Client: What surface does this nanobody cover on its target, a DUF4176 domain-containing protein from Streptococcus?

The target sequence: MKQQLPIGSVVMVKGSSQPLMIVSQFPVTTLDGQTGYFDFGAVILPSGLTGKELIFFNKEDIERLVFVGYVDVTFQDLLQRYDELIADIPYPRLTVPERAGAADEA

The starting nanobody: QVQLVESGGGLVQAGGSLRLSCAASGNLSGAVDMGWYRQTPGSQRELVATINLRDGDYAGNTNYVDSVKGRFTISGDNAKNTVYLQMSSLKPEDTAVYYCNLLKYSRKYGGYLLYWGQGTQVTVSS

Co-folded model of the target and the binder:
Amino acid sequence: MKQQLPIGSVVMVKGSSQPLMIVSQFPVTTLDGQTGYFDFGAVILPSGLTGKELIFFNKEDIERLVFVGYVDVTFQDLLQRYDELIADIPYPRLTVPERAGAADEA
Amino acid sequence: QVQLVESGGGLVQAGGSLRLSCAASGNLSGAVDMGWYRQTPGSQRELVATINLRDGDYAGNTNYVDSVKGRFTISGDNAKNTVYLQMSSLKPEDTAVYYCNLLKYSRKYGGYLLYWGQGTQVTVSS
């Protein structure tokens, strides 16, 4: 997946049984003492925003796109300026650990 | 799920001290970091201090934003699953709502799961 997804998009992350709804673009957090960003912050469905919890992941962590969220001119501008916006983030991109190898799935 | 309960905020004179507490409960498996953040009206929530967790041992590495170094100390109590922010030499500029957070890896959701507390107000009068 080469491009950012709009807010309200619903995805299935690899290895997860729960759908997630994207509610944040380029969220910044501190992980293991390093400040960085992920591509997406999301809430857990069906409950949605039930408290103060978000889940962070990247485009490469998505297994399936279930629903495409809200697309308007401001989102289309974000896509057009994606490389510029990413270059302006003063933090490294964080990653989610890869799942264990295929043997763990047997 | 994780619950975070902050306490210890209040009104204090400049030069004074406060100790904030954040008690974590629920499923803490996979916890990597806890931290304190603060927010003033009209601004984004900003980092204050973090503490790295190691197997639930609240004695990991700490980090601070420059404006609080030497004045604030983050620490943990493994027996209580609680993180503290000891604030000393308080300035009016430290006035904000202080939020605790916890970041954990979630195998269930396949990503990093961030929890926030409700926040506690710290007001520093001149």
């Amino acid at each position: 997946m080469k491009q950012q997804l709009p807010i309200g998009s619903v995805v299935m992350v690899k290895g997860s049984s729960q759908p997630l709804m994207i509610v944040s673009q380029f969220p910044v957090t501190t992980l293991d003492g390093q400040t960085g960003y992920f591509d997406f912050g999301a809430v857990i469905l069906p409950s949605g925003l039930t408290g103060k919890e978000l889940i962070f992941f990247n485009k490469e962590d998505i297994e399936r796109l279930v629903f495409v969220g809200y697309v308007d001119v401001t989102f289309q501008d974000l896509l057009q300026r994606y490389d510029e916006l990413i270059a302006d983030i003063p933090y490294p991109r964080l990653t989610v650990p890869e799942r264990a190898g295929a043997a763990d799935e047997a | 799920q994780v619950q975070l309960v902050e306490s210890g905020g209040g009104l204090v004179q400049a030069g004074g001290s406060l100790r904030l507490s954040c008690a974590a409960s629920g499923n803490l498996s996979g916890a990597v970091d806890m931290g304190w953040y603060r927010q003033t009206p009209g601004s984004q929530r900003e980092l204050v201090a973090t503490i790295n967790l190691r197997d639930g041992d609240y004695a990991g590495n700490t980090n601070y934003v420059d404006s609080v170094k030497g004045r604030f100390t983050i620490s943990g109590d493994n027996a209580k699953n609680t993180v503290y922010l000891q604030m000393s030499s308080l300035k009016p500029e430290d006035t904000a709502v202080y939020y605790c957070n916890l970041l954990k890896y979630s195998r269930k959701y396949g990503g990093y799961l961030l929890y926030w507390g409700q926040g506690t107000q710290v007001t520093v009068s001149s």

Consultant: It covers the target's strand from E53 to F56, the neighbouring L31 and D32, and patches around Q18 and V96, mostly using CDR3. Numbering is sequential along each chain, with no antibody scheme. Replaced residues are the binder's, and the partners they touch are the target's. Every structure and binding outcome here is computed, not measured. Each mutant is built on and compared with the baseline, the best design so far.

Client: How would binding shift with L103F+Y109F, both in CDR3?

Consultant: L103 rests against L31 and F56, and Y109 against Q18, I44 and I55. Binding would probably weaken. Both phenylalanines keep those partners, F103 adds T29, and the binder's R54 forms a salt bridge with the target's D32. These contacts don't explain the decline, and neither replacement can be singled out.

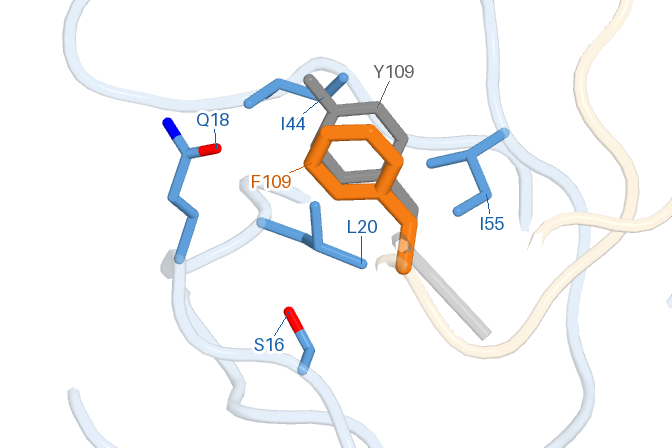
Y109F beside the target's Q18, I44 and I55, with the old side chain gray, the new one orange and target residues blue. Here and below, any dashes link polar atoms that lie close in one sampled model; the text goes by what most predictions agree on, which may be fewer bonds.

Client: What do you predict for complex formation with Y109S alone?

Consultant: This removes the ring lying on Q18, I44 and I55, and complex formation is predicted to be disfavoured. Serine touches only I55, so it is probably too short to cover this largely nonpolar patch.

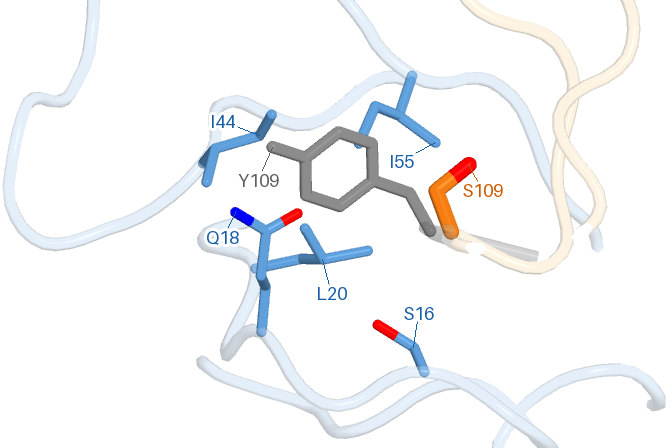
Y109S with the target's Q18, L20, I44 and I55.

Client: Should L114Y, also in CDR3, bind worse than the baseline?

Consultant: L114 makes a backbone-to-backbone hydrogen bond with L54 and leans on F56. Yes, the mutant is predicted to bind far worse, and no reliable bound arrangement emerges. A bulky ring may not fit where the two backbones come so close.

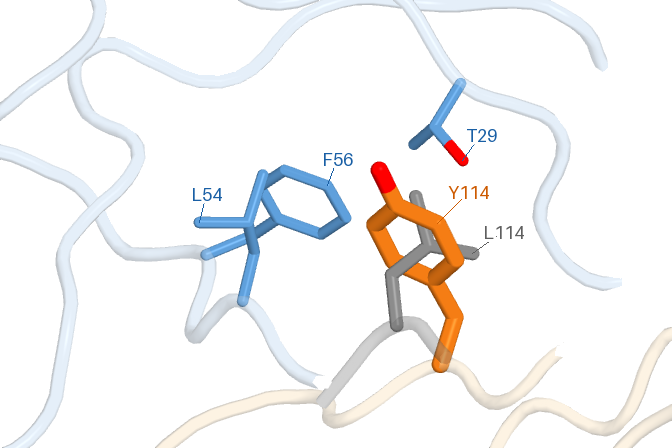
L114Y with the target's T29, L54 and F56.

Client: What would T50I+Y109H do to binding?

Consultant: T50, in CDR2, touches T30, while Y109 covers Q18, I44 and I55. Binding would likely weaken. I50 still meets T30, and H109 keeps I44 and I55 while hydrogen bonding to Q18. The binder's R54 again pairs with the target's D32. A smaller, more polar ring may suit the isoleucines less well, though T50I could also contribute.

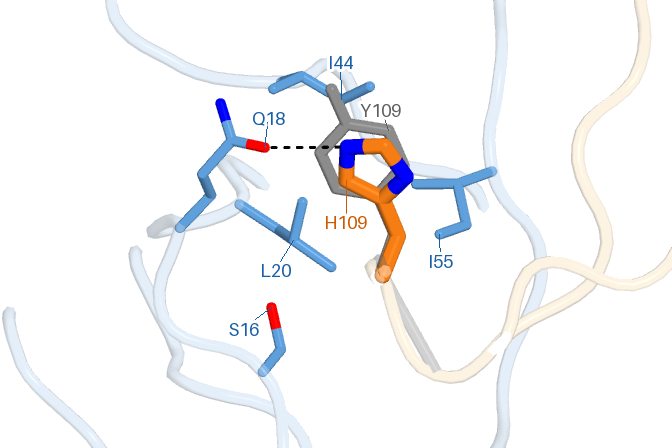
Y109H with the target's Q18, I44 and I55.

Client: And how does complex formation respond to T50A?

Consultant: T50's only partner is T30, and complex formation is predicted to be about unaffected. Alanine still reaches T30, as does the binder's L47 now, so the threonine hydroxyl seems dispensable. The baseline keeps T50.

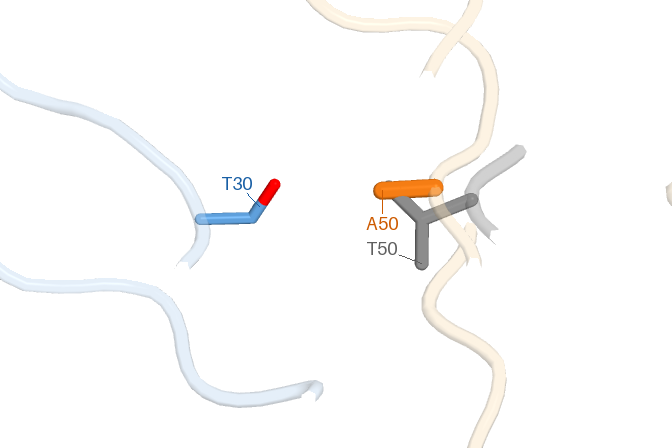
T50A with the target's T30.

Client: Is Y109R+L114H expected to bind worse than the baseline?

Consultant: It changes both the tyrosine on Q18, I44 and I55 and the leuine's position against L54 and F56. Yes, far worse in the prediction, with no dependable placement on the target. Both replacements bring polar groups to nonpolar surfaces, so either could be responsible.

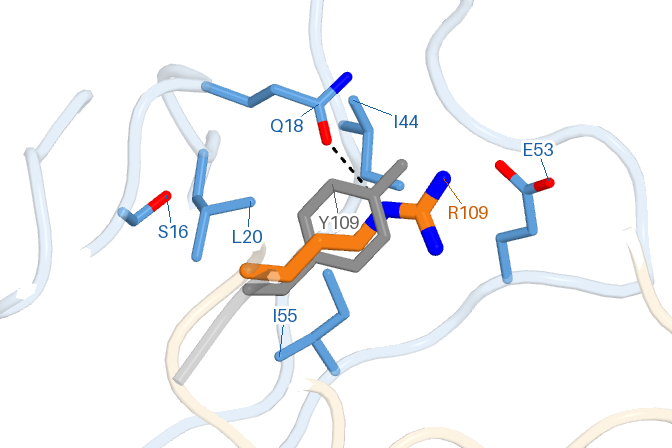
Y109R with the target's Q18, I44, E53 and I55.

Client: How would binding change with L113Y?

Consultant: L113, in CDR3, sits against I55. Binding would probably weaken sharply, and the model cannot settle on a complex. Tyrosine may be too large here, next to the backbone pairing between the binder's L114 and the target's L54.

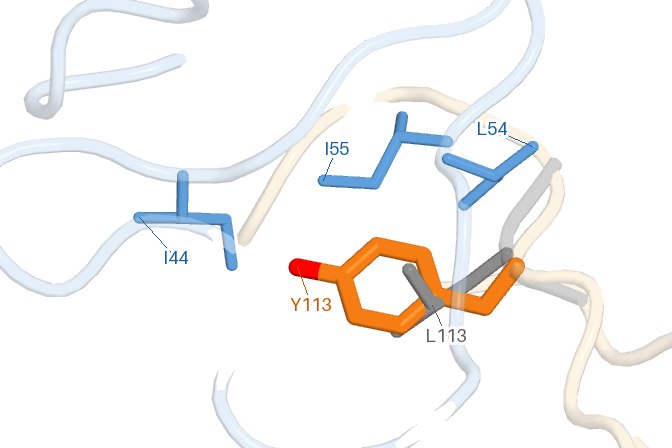
L113Y with the target's I44, L54 and I55.

Client: What is the forecast for N52S+L113I?

Consultant: N52, in CDR2, touches and hydrogen bonds to D32, and L113 contacts I55. Complex formation is predicted to be favoured, so this mutant becomes the baseline. S52 hydrogen bonds to the backbone of G33, and I113 reaches E53 as well as I55. Serine may fit the target's loop more closely, and β-branched isoleucine suits an extended backbone, but their contributions can't be separated.

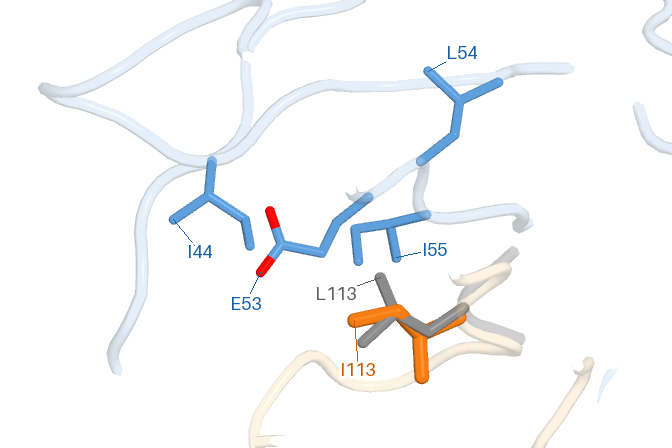
L113I with the target's I44, E53, L54 and I55.

Client: Should adding Y115I make it bind worse?

Consultant: Y115, at the end of CDR3, lies against E53. No, it is expected to bind better, and Y115I joins N52S+L113I in the baseline. I115 only grazes K52 and E53, and the binder's T50 loses the target's T30, so contacts don't account for the gain. Isoleucine might favour the extended shape between the binder's L114 and W116, which both bond to the target's backbone.

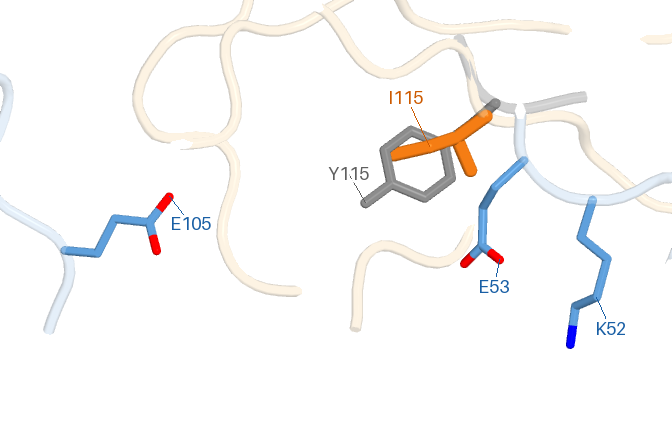
Y115I with the target's K52, E53 and E105.

Client: Which way would binding move with S52D+S106F?

Consultant: S52 touches D32 and bonds to the G33 backbone, while S106, in CDR3, just brushes E105. Binding would likely weaken greatly, and no trustworthy complex is found. Aspartate beside the target's D32 could be repelled by the like charge, although the added bulk of F106 may matter too.

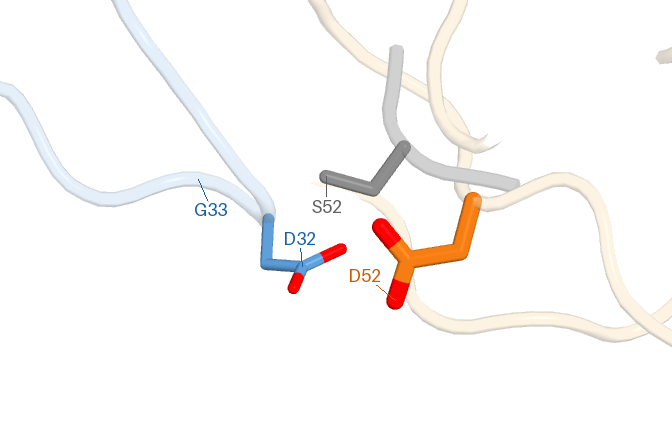
S52D with the target's D32 and G33.

Client: What do you expect for complex formation with Y109F+G111S?

Consultant: In this baseline Y109 covers L20 along with Q18, I44 and I55, and G111, in CDR3, skims I55, F56 and V96. Complex formation is predicted to be disfavoured. F109 keeps every partner, and S111 adds faint contact with V13 and F57. The binder's V2, D33 and Y105 also gain contacts, so the contacts offer no clear explanation. The missing tyrosine hydroxyl or the loss of glycine's flexibility could be at fault.

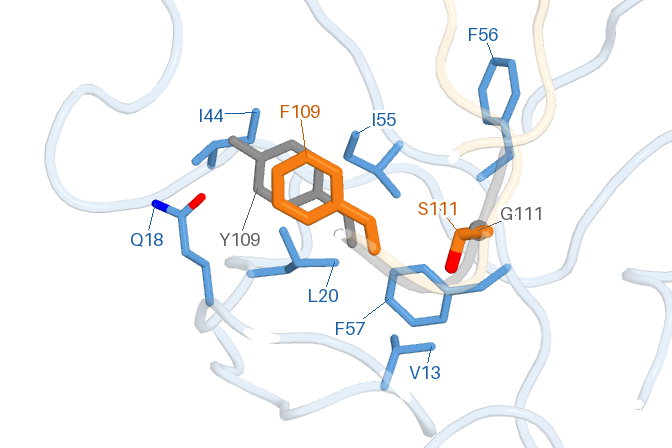
Y109F+G111S with the target's V13, Q18, L20, I44, I55 and F56.

Client: Would Y105N+L114I bind less well than the baseline?

Consultant: Y105, in CDR3, rests on V96 and A100, and L114 meets L54 and F56. Yes, it is predicted to bind worse. N105 has no lasting partner, whereas I114 retains the backbone bond and presses on both L54 and F56. The binder's R107 also picks up the target's A102. Losing the ring over V96 is a plausible cause, but the mutant doesn't isolate it.

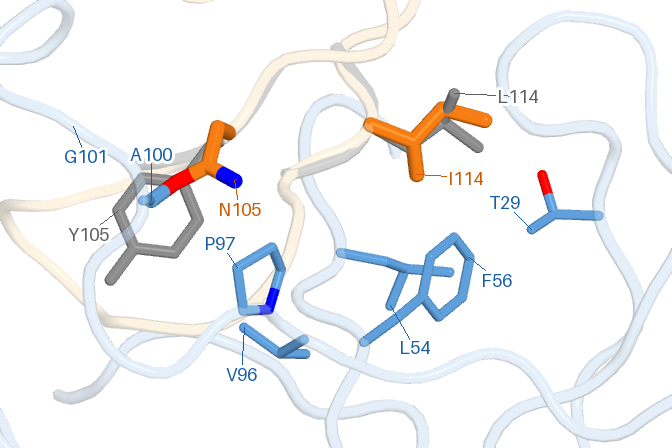
L114I+Y105N with the target's L54, F56, V96, P97 and A100.

Client: How would R54K, in CDR2, affect binding?

Consultant: R54 has no persistent target contact in the baseline, and binding would probably not shift. Lysine finds no steady partner either, and it preserves the charge, which may be why little changes. The binder's D33 gains a hydrogen bond to the target's G33 backbone, to no evident benefit. The baseline keeps R54.

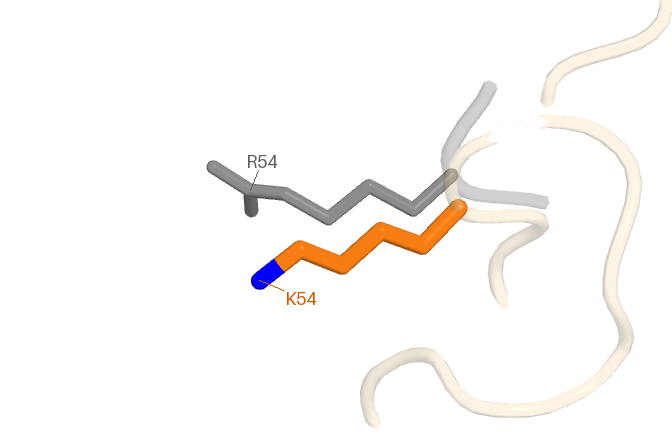
R54K, with no target residue near enough to be drawn.

Client: What is your prediction for K108S+Y112S, both in CDR3?

Consultant: K108 touches Q18 and bonds through its backbone to S16 and E105. Y112 lies among L31, F38, V96 and P97, and pairs its backbone with F56. Complex formation is predicted to be strongly disfavoured. S108 has backbone bonds to S16 and S17 but loses Q18 and E105, and S112 keeps only the F56 bond. New contacts from the binder's V2, D33 and R54 don't compensate. Emptying the hydrophobic pocket around Y112 is a likely cost, though K108S may share the blame.

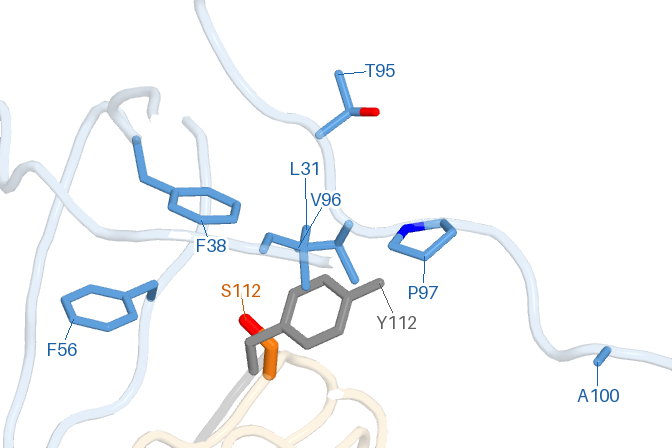
Y112S with the target's L31, F38, F56, V96 and P97.

Client: Should D33F+L114Y fall below the baseline?

Consultant: D33, in CDR1, touches L31 and hydrogen bonds to the D32 backbone, while L114 meets L54 and F56. Yes, predicted binding is far worse, without a convincing bound structure. L114Y alone did the same to the starting design, so this says little about D33F.

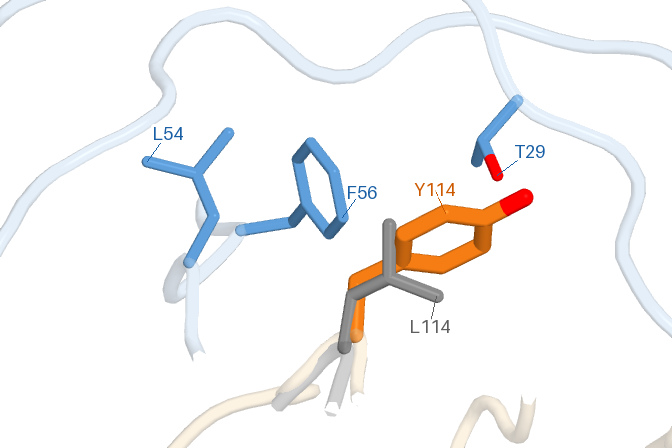
L114Y beside the target's T29, L54 and F56.

Client: What would happen to binding with D33E+Y109F?

Consultant: D33 holds L31 and the D32 backbone, and Y109 covers Q18, L20, I44 and I55. Binding would likely weaken a great deal. E33 keeps its partners and adds T30 and the G33 backbone, while F109 loses L20. The binder's T50 and Y105 gain T30 and P97 on the target, so contacts hardly explain so large a drop. Every mutant containing Y109F has scored below its baseline, hinting that the hydroxyl matters, but each carries another replacement.

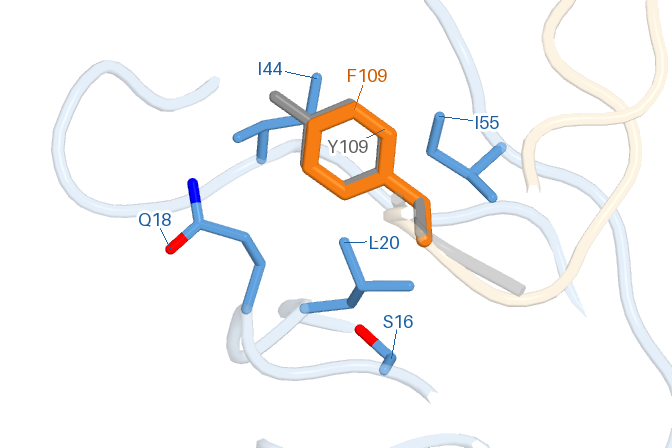
Y109F with the target's Q18, L20, I44 and I55.

Client: How is complex formation predicted to fare with Y105F+G111E?

Consultant: Y105 sits on V96 and A100, and G111 lightly touches I55, F56 and V96. Complex formation is predicted to be heavily disfavoured, and no well-defined complex results. Glutamate would bring bulk and charge into a close, nonpolar space, which seems more disruptive than losing a hydroxyl, though neither replacement appears alone.

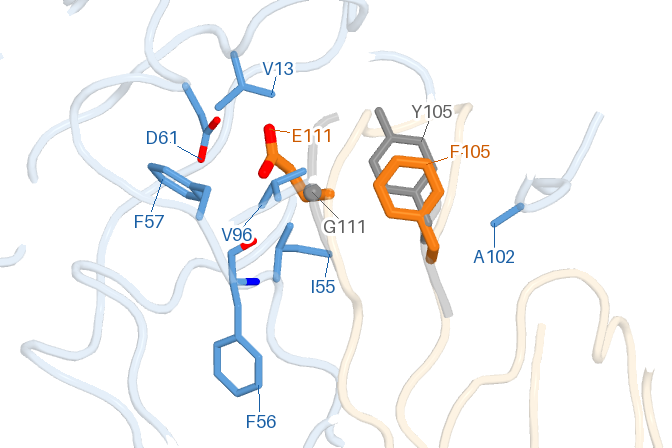
G111E+Y105F with the target's V13, I55, F56, F57 and V96.

Client: Is G110I likely to bind worse than the baseline?

Consultant: G110, in CDR3, makes only glancing contact with V13, K14, S16 and V96. Yes, it is expected to bind far worse. I110 presses against V13, G15, S16 and R99, and the binder's D33, T50 and Y105 gain contacts too. The loop may need glycine's small size or its freedom to adopt backbone angles that isoleucine resists.

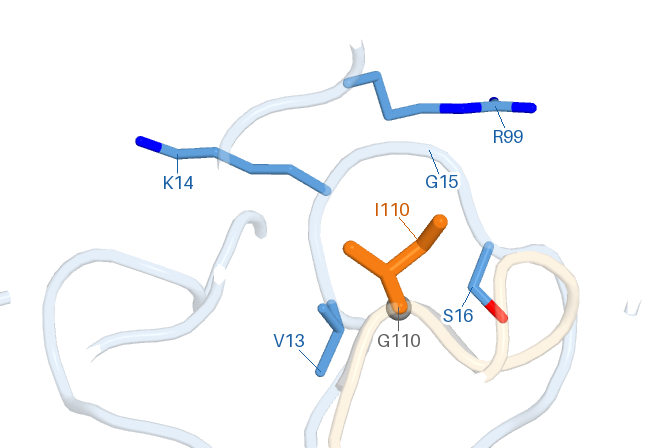
G110I with the target's V13, K14, G15, S16 and R99.

Client: Which design comes out best overall?

Consultant: The one carrying N52S+L113I+Y115I. It is predicted to bind far better than the starting nanobody, with a confidently modelled interface.

Its sequence: QVQLVESGGGLVQAGGSLRLSCAASGNLSGAVDMGWYRQTPGSQRELVATISLRDGDYAGNTNYVDSVKGRFTISGDNAKNTVYLQMSSLKPEDTAVYYCNLLKYSRKYGGYILIWGQGTQVTVSS

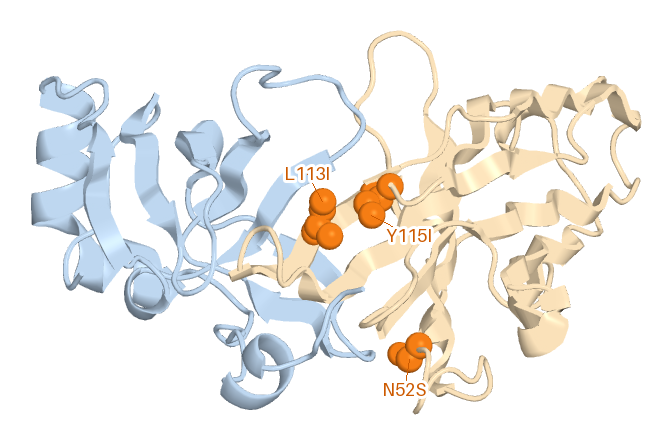
The whole final complex, with the target pale blue, the binder pale orange and side chains that differ from the start as orange spheres.

Client: So what does this target want from a binder?

Consultant: The predictions favour a CDR3 running along the target's strand, with the backbones of the binder's Y112, L114 and W116 bonded to the target's F56, L54 and K52. They favour tyrosine at binder position 109, over Q18, L20, I44 and I55, and support keeping Y112 in the pocket of L31, F38, V96 and P97, and Y105 on V96 and A100, although those two are only changed alongside other residues.

Medium-sized aliphatic side chains suit binder positions 113 to 115, with isoleucine, leucine and isoleucine in the best design. Around the target's L31 to G33, that design uses V32, D33, L103 and a small, neutral S52, while its R107 and K108 meet the target's E105. Binder positions 50 and 54 tolerate alanine and lysine respectively, without gain.

The predictions argue against tyrosine at binder positions 113 and 114, shrinking Y109, and replacing G110 with something bulky. More tentatively, they favour keeping G111 and avoiding a negative charge at binder position 52. Extra contacts alone are a poor guide, since several mutants gain them and are still predicted to bind worse.